Mutating a minibinder against a phage portal protein

The target is the phage portal protein from Paenibacillus.

Target sequence: MNPALAILYMYPSADPTKDFMVQDDGDGKGPYIAAWNLDKPKPTEAELQAAWKAYQEAEANKPPELTELEQLQKENLLLKSQNNALSERADFIEDIIAEMAMRVYQ

Starting binder sequence: SKKSRLKLAYINVPKKGKKYTVLFVAKFKGKILPLTLEIDGNDVNVTVSKPKDDDDDYDDYEPVAEIEKVENGKIYINVYLEEKDN

Structure prediction before any mutation:
Amino acid sequence: MNPALAILYMYPSADPTKDFMVQDDGDGKGPYIAAWNLDKPKPTEAELQAAWKAYQEAEANKPPELTELEQLQKENLLLKSQNNALSERADFIEDIIAEMAMRVYQ
Amino acid sequence: SKKSRLKLAYINVPKKGKKYTVLFVAKFKGKILPLTLEIDGNDVNVTVSKPKDDDDDYDDYEPVAEIEKVENGKIYINVYLEEKDN
Repeated sequence: MNPALAILYMYPSADPTKDFMVQDDGDGKGPYIAAWNLDKPKPTEAELQAAWKAYQEAEANKPPELTELEQLQKENLLLKSQNNALSERADFIEDIIAEMAMRVYQ
Repeated sequence: SKKSRLKLAYINVPKKGKKYTVLFVAKFKGKILPLTLEIDGNDVNVTVSKPKDDDDDYDDYEPVAEIEKVENGKIYINVYLEEKDN
């Protein structure tokens, strides 16, 4: 359990570099809130554990990001359009070459 | 602008023979980056680390911690994210 993440989940507008500090003294008692500068009640241990659990559930249920997929889809459509245009130009040139060859042979 | 100053953090000066850990979170590019500061009371040294098992957009950045000052029994620490060149 990371209390700093739990606090930020409870108070998303908090500044995690100014508004609180979580410290572990290495004495076996675990992390605790060493500084609290929010204009809100300091969370209890039970509230931190509940927020941590809610955070983990939100992360597990987070939908996949679609921005990279959407960009790749747009690039794919553009490349297909360019390929079709190049193919049409190639077909046109082939027709011209065939017509010119017919004129040379008669 | 390659460096983003994350924050000045402070704690009580650690006792000799003890190491202290500060758990904090940086907000960067709309994402949350958990960071760990370790403070060694023997040398008054500070290191910062990020989790390496995250597969995210932060691979181009390295966290760095520096002691700004020691004043009134407290250590004031700056944390930066430095962009890796090339």

All structures here are computed, so every effect on binding is a prediction rather than a measurement.

1. What happens when the binder takes Lys7 to Gln and Leu23 to Glu? Result: The mutant scores below the starting design, which remains the working design. Binder Leu23 had a backbone hydrogen bond with target Val22 and lay against target Val22 and Pro31, while Lys7 only grazed target Thr17. The mutant cannot be placed reliably. A charge beside two nonpolar residues is a plausible cause, though the mutations are not tested separately.

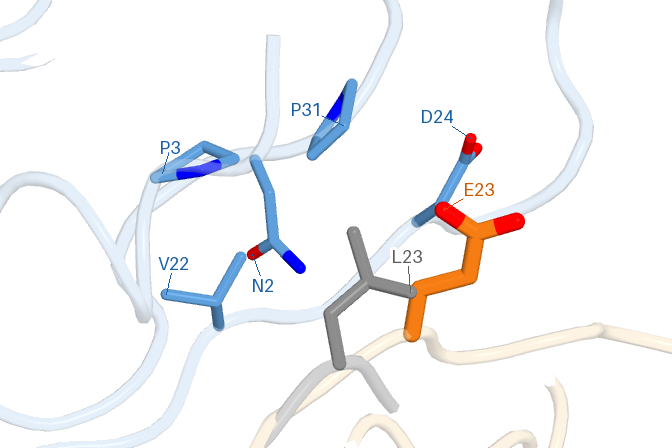
Leu23 to Glu, overlaid on the earlier pose near target Val22 and Pro31, with the old side chain gray, the new one orange and target residues blue. Here and below, any dashes link polar atoms that lie close in one sampled model; the discussion ignores those that don't recur across predictions.

2. How does the binder fare with Val48 to Tyr and Asp53 to Lys? Result: It scores above the working design, and both mutations are kept. Neither position 48, in the fourth strand, nor position 53, in a loop, holds a steady target contact before or after. Elsewhere, binder Val13 now meets target Met21, and binder Lys16 forms a salt bridge with target Asp25. The benefit appears indirect.

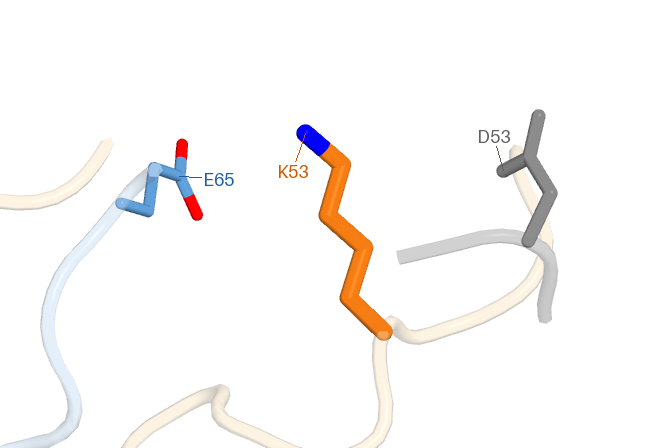
Asp53 to Lys near target Glu65, with the old binder overlaid on the new pose.

3. What follows from Phe24 to Gly and Val25 to Thr, neighbours in the binder's second strand? Result: This mutant scores far below the working design and is dropped. Binder Val25 had rested on target Leu5, Leu8 and Pro16, whereas Phe24 made only marginal contact. No dependable pose remains. Threonine brings a hydroxyl to a nonpolar patch, and glycine may loosen the strand; either could be responsible.

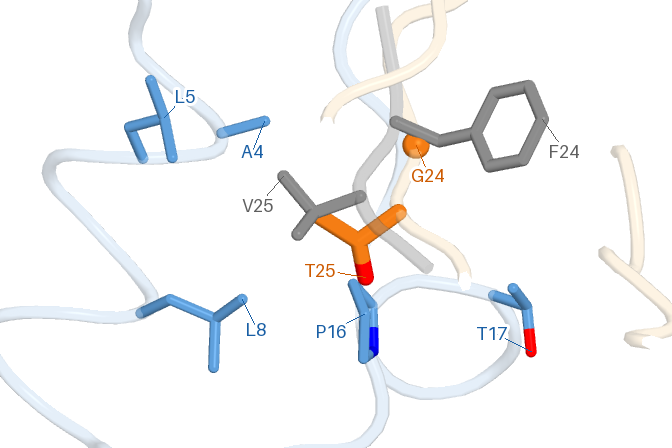
Phe24 to Gly and Val25 to Thr, overlaid on the earlier pose near target Leu5, Leu8 and Pro16.

4. Where do Tyr10 to Asn and Leu23 to Trp leave the binder? Result: It scores about level with the working design, so neither is kept. Binder Trp23 retains the backbone bond to target Val22 and spreads over target Asn2, Pro3, Val22, Gln23 and Asp24. Position 10 stays peripheral. The binder shifts, gaining a salt bridge from its Lys7 to target Asp19 but losing the one to target Asp25. A large ring seems tolerable at position 23, with gains and losses perhaps cancelling.

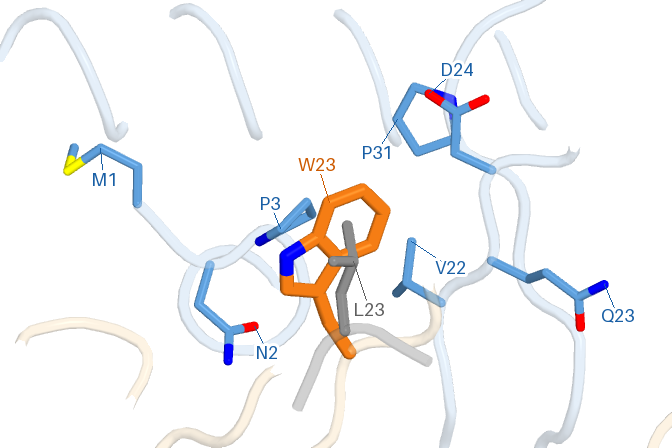
Leu23 to Trp among target Asn2, Pro3, Val22, Gln23 and Asp24.

5. What is the effect of Val25 to Phe with Lys29 to Arg? Result: The pair scores far below the working design and is discarded. Binder Phe25 keeps valine's partners and adds target Ala4 and Phe20, but the pose moves and the bridge to target Asp25 breaks. In a binder loop, Arg29 fails to maintain lysine's salt bridge with target Glu68. The ring may be too bulky for the original fit, although the loop change could also matter.

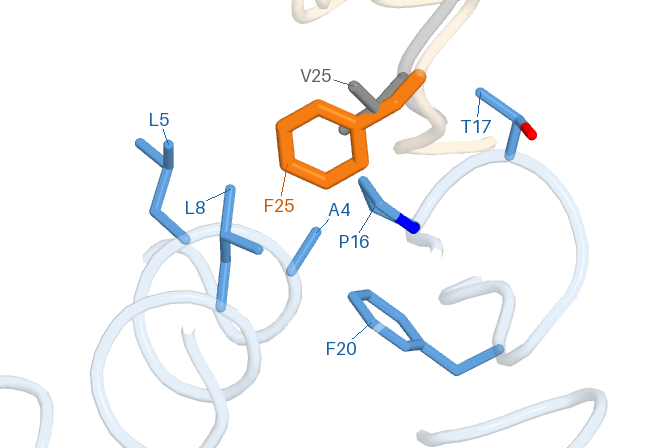
Val25 to Phe near target Leu5, Leu8, Pro16 and Phe20, with the old binder overlaid on the new pose.

6. How do Leu23 to Ile and Pro51 to Asp compare? Result: The mutant scores above the working design and replaces it. Binder Ile23 preserves leucine's backbone bond and its packing against target Val22 and Pro31. In the loop, where proline had no lasting contact, Asp51 hydrogen-bonds to target Asn2 and lies against target Trp52. Binder Lys27 also gains a bond to the backbone of target Ala14. The new polar contacts may help, but isoleucine could share the credit.

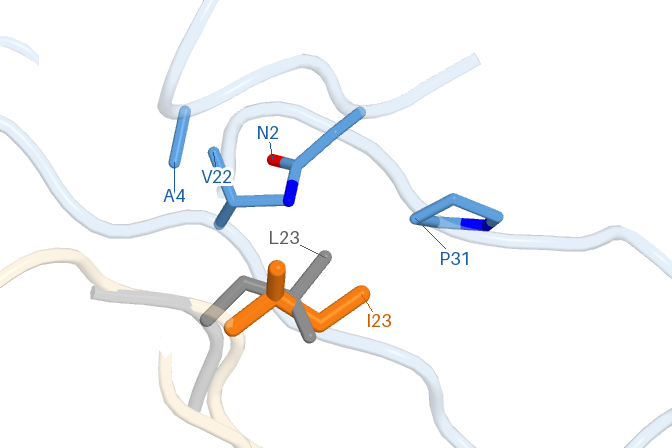
Leu23 to Ile near target Val22 and Pro31, with the old binder overlaid on the new pose.

7. What if the binder takes Tyr20 to Ala and Ile23 to Thr? Result: It scores far below the working design, which stands. Binder Tyr20 had leaned on target Gln23, and Ile23 on target Val22 and Pro31. The mutant's placement is uncertain. Both mutations strip nonpolar surface from the second strand, probably leaving its backbone pairing with the target poorly supported.

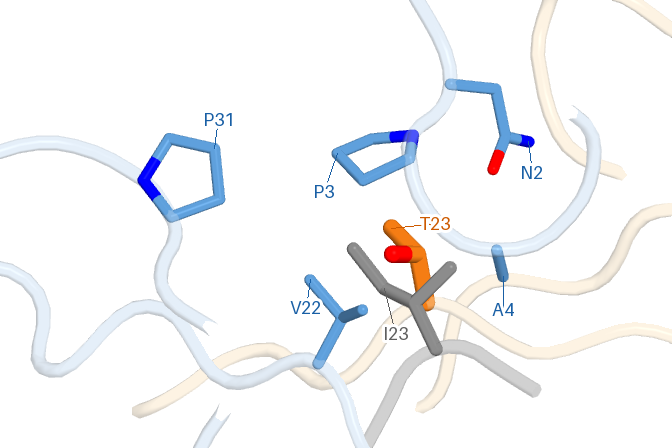
Ile23 to Thr with target Asn2, Ala4, Val22 and Pro31.

8. What comes of Tyr20 to Asn together with Asp55 to Tyr? Result: The mutant scores far below the working design and is set aside. No convincing bound arrangement emerges. Binder Asp55, in a loop, had no regular target partner, so suspicion falls on position 20, where asparagine cannot offer target Gln23 a broad ring. An effect on the loop is not excluded.

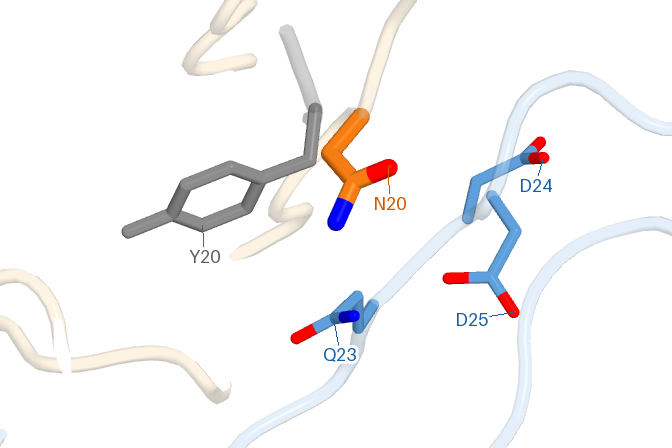
Tyr20 to Asn beside target Gln23, Asp24 and Asp25.

9. How does the binder respond to Tyr20 to Phe and Asp56 to Lys? Result: It scores above the working design, and both mutations carry forward. Binder Phe20 still covers target Gln23, suggesting that the ring matters and the hydroxyl is dispensable. Loop position 56 stays out of steady contact. Binder Lys16 gains a hydrogen bond to target Tyr32, and Phe24 settles against target Pro16 and Thr17, although binder Lys27 and Ile32 leave target Leu8. Either mutation could drive these adjustments.

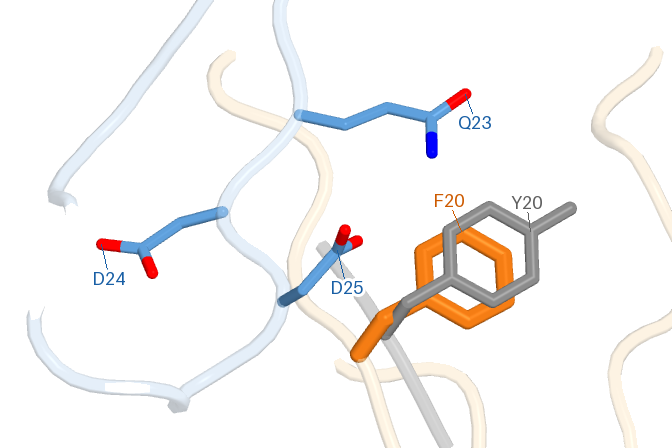
Tyr20 to Phe beside target Gln23, Asp24 and Asp25.

10. What do Ile11 to Leu and Tyr58 to Phe do? Result: Together they score far below the working design and are rejected. In the binder's first strand, Leu11 touches target Thr17 as isoleucine did, and loop position 58 has no stable contact in either form. Yet binder Lys27 loses its bonds to the backbone of target Pro12 and Ala14, and Phe24 parts from target Pro16. Contacts at the mutated positions do not explain these losses.

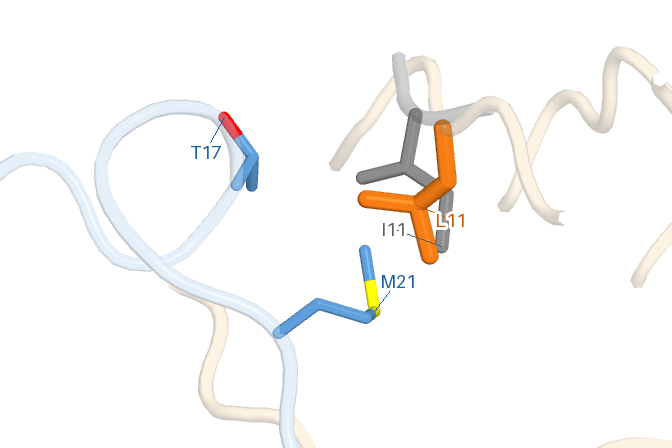
Ile11 to Leu near target Thr17 and Met21.

11. Where does a mutant with Ile23 to Thr and Tyr61 to Asp land? Result: It scores far below the working design and goes no further. Binder Thr23 keeps the backbone bond to target Val22 but loses the packing on that residue and target Pro31. The binder shifts, giving up its bridge to target Asp25. Backbone pairing alone seems insufficient, though Asp61, in the fifth strand and without a steady target partner, might also disturb the binder's fold.

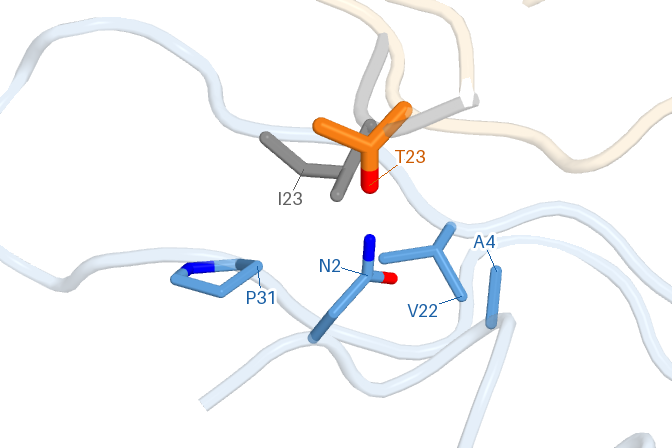
Ile23 to Thr near target Val22 and Pro31.

12. What about Ile23 to Val combined with Phe24 to Leu? Result: This combination scores far below the working design, which is retained. Binder Val23 still bonds to and touches target Val22 but no longer reaches target Pro31. Leu24 loses the ring's contacts with target Pro16 and Thr17. Both replacements are nonpolar but smaller, suggesting that reach matters as well as hydrophobicity at one or both positions.

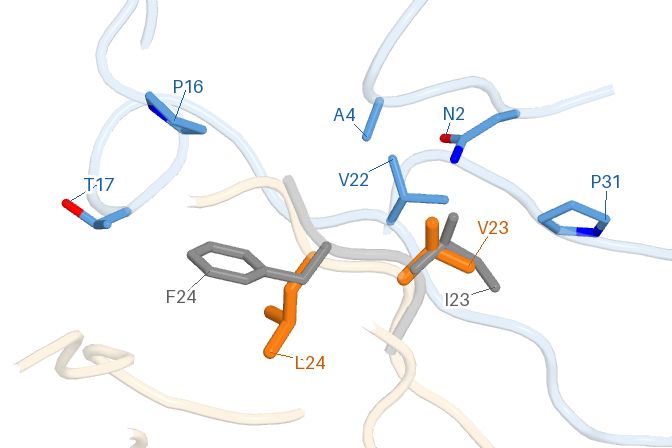
Ile23 to Val and Phe24 to Leu with target Pro16, Thr17, Val22 and Pro31.

13. How does Leu6 to Lys fare alongside Ile23 to Thr? Result: The mutant scores far below the working design, and neither change is adopted. Binder position 6, in the first strand, makes no consistent target contact either way. Thr23 again keeps only its backbone bond to target Val22, while binder Phe24 loses target Pro16 and Thr17. Threonine has now fared badly with three different partners, which implicates it without isolating it.

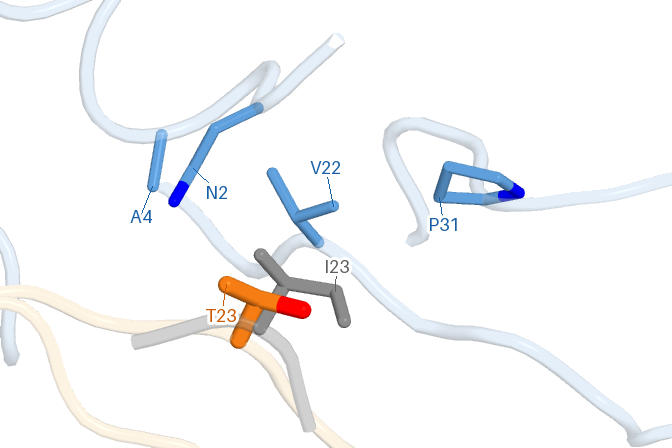
Ile23 to Thr beside target Asn2, Ala4, Val22 and Pro31.

14. What happens with Val13 to Phe and Gly30 to Tyr? Result: Scoring far below the working design, the mutant is dropped. In the binder's first strand, Phe13 loses valine's contact with target Met21, and Tyr30 finds no lasting partner. The pose changes, and binder Lys16 lets go of target Asp25 and Tyr32. The ring may not fit at position 13, or the loop may need glycine's flexibility at position 30.

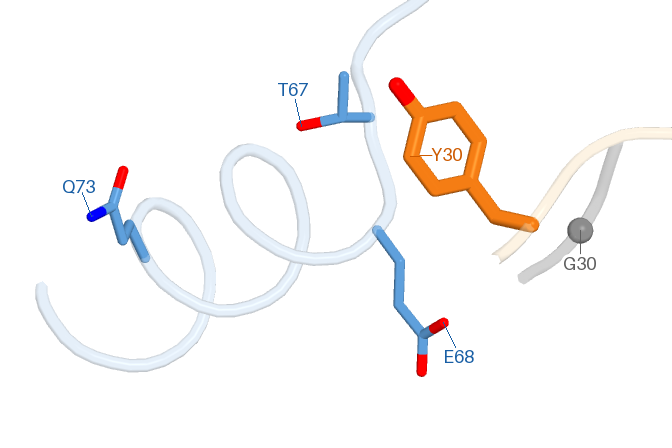
Gly30 to Tyr near target Thr67, Glu68 and Gln73.

15. What is the outcome of Lys29 to Tyr and Pro34 to Gln? Result: They score far below the working design and are not kept. Binder Pro34, in the third strand, had sat against target Leu5, while Lys29 by now had no steady contact. The mutant has no well-defined pose. Replacing a rigid, nonpolar ring with a flexible amide plausibly spoils the fit, though the tyrosine may contribute.

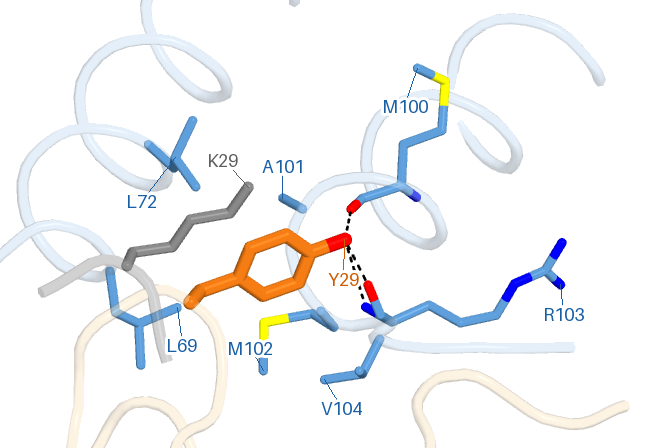
Lys29 to Tyr with target Leu69, Leu72 and Met100 through Val104.

16. How do Phe20 to Ala and Ser49 to Leu affect the binder? Result: It scores far below the working design, which stays unchanged. Binder Phe20 had covered target Gln23, whereas loop residue Ser49 merely brushed target Asn2. No trustworthy placement is found. All three mutants lacking a ring at position 20 share this behaviour, suggesting that the ring supports the interface, although each carries a second mutation.

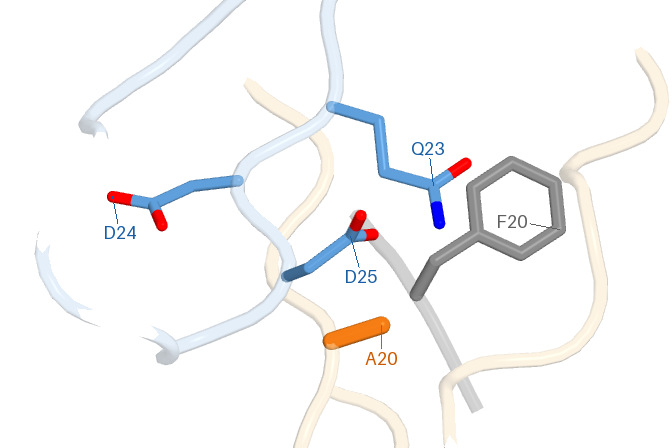
Phe20 to Ala beside target Gln23, Asp24 and Asp25.

17. What follows from Tyr10 to Ser and Asp51 to Ser? Result: The mutant scores far below the working design and is discarded. Binder Ser51 loses aspartate's contacts with target Asn2 and Trp52, and the binder moves, breaking the bridge to target Asp25. Position 10 only skims the target before and after. Since an earlier mutant lost Tyr10 without an overall penalty, the short side chain at position 51 is the likelier cause, but this is unproven.

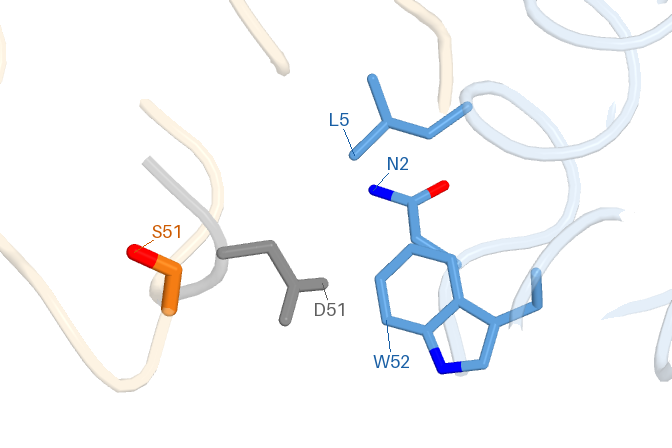
Asp51 to Ser near target Asn2, Leu5 and Trp52.

The best design overall is mutant 9, which scores far above the start and has a confidently predicted interface. It carries Tyr20 to Phe, Leu23 to Ile, Val48 to Tyr, Pro51 to Asp, Asp53 to Lys and Asp56 to Lys.

Final binder sequence: SKKSRLKLAYINVPKKGKKFTVIFVAKFKGKILPLTLEIDGNDVNVTYSKDKKDDKDYDDYEPVAEIEKVENGKIYINVYLEEKDN

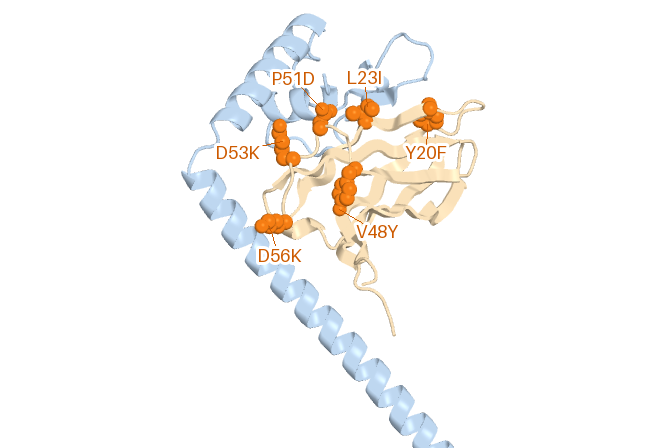
The final complex, with the target pale blue, the binder pale orange and side chains that differ from the start as orange spheres.

The predictions favor a binder whose second strand pairs with the target backbone, joining binder Thr21 to target Asp24 and binder Ile23 to target Val22. Along that strand, they favor an aromatic ring at position 20 against target Gln23, a nonpolar side chain such as isoleucine at 23 against target Val22 and Pro31, phenylalanine at 24 over target Pro16 and Thr17, and a compact valine at 25 against target Ala4, Leu5 and Leu8.

Around this core, the favored design places modest nonpolar residues, Ile11, Val13 and Pro34, on target Thr17, Met21 and Leu5 respectively. Polar contacts complete it: binder Lys16 with target Asp25 and Tyr32, binder Lys27 with the backbone of target Pro12 and Ala14, and binder Asp51 with target Asn2.

The predictions argue against removing the binder's rings at 20 or 24, putting small or charged residues at 23, adding bulk at 13 or 25, making 25 or 34 polar, or shortening Asp51 to serine. Because every mutant carries two mutations, these preferences are inferences, best supported at positions 20 and 23.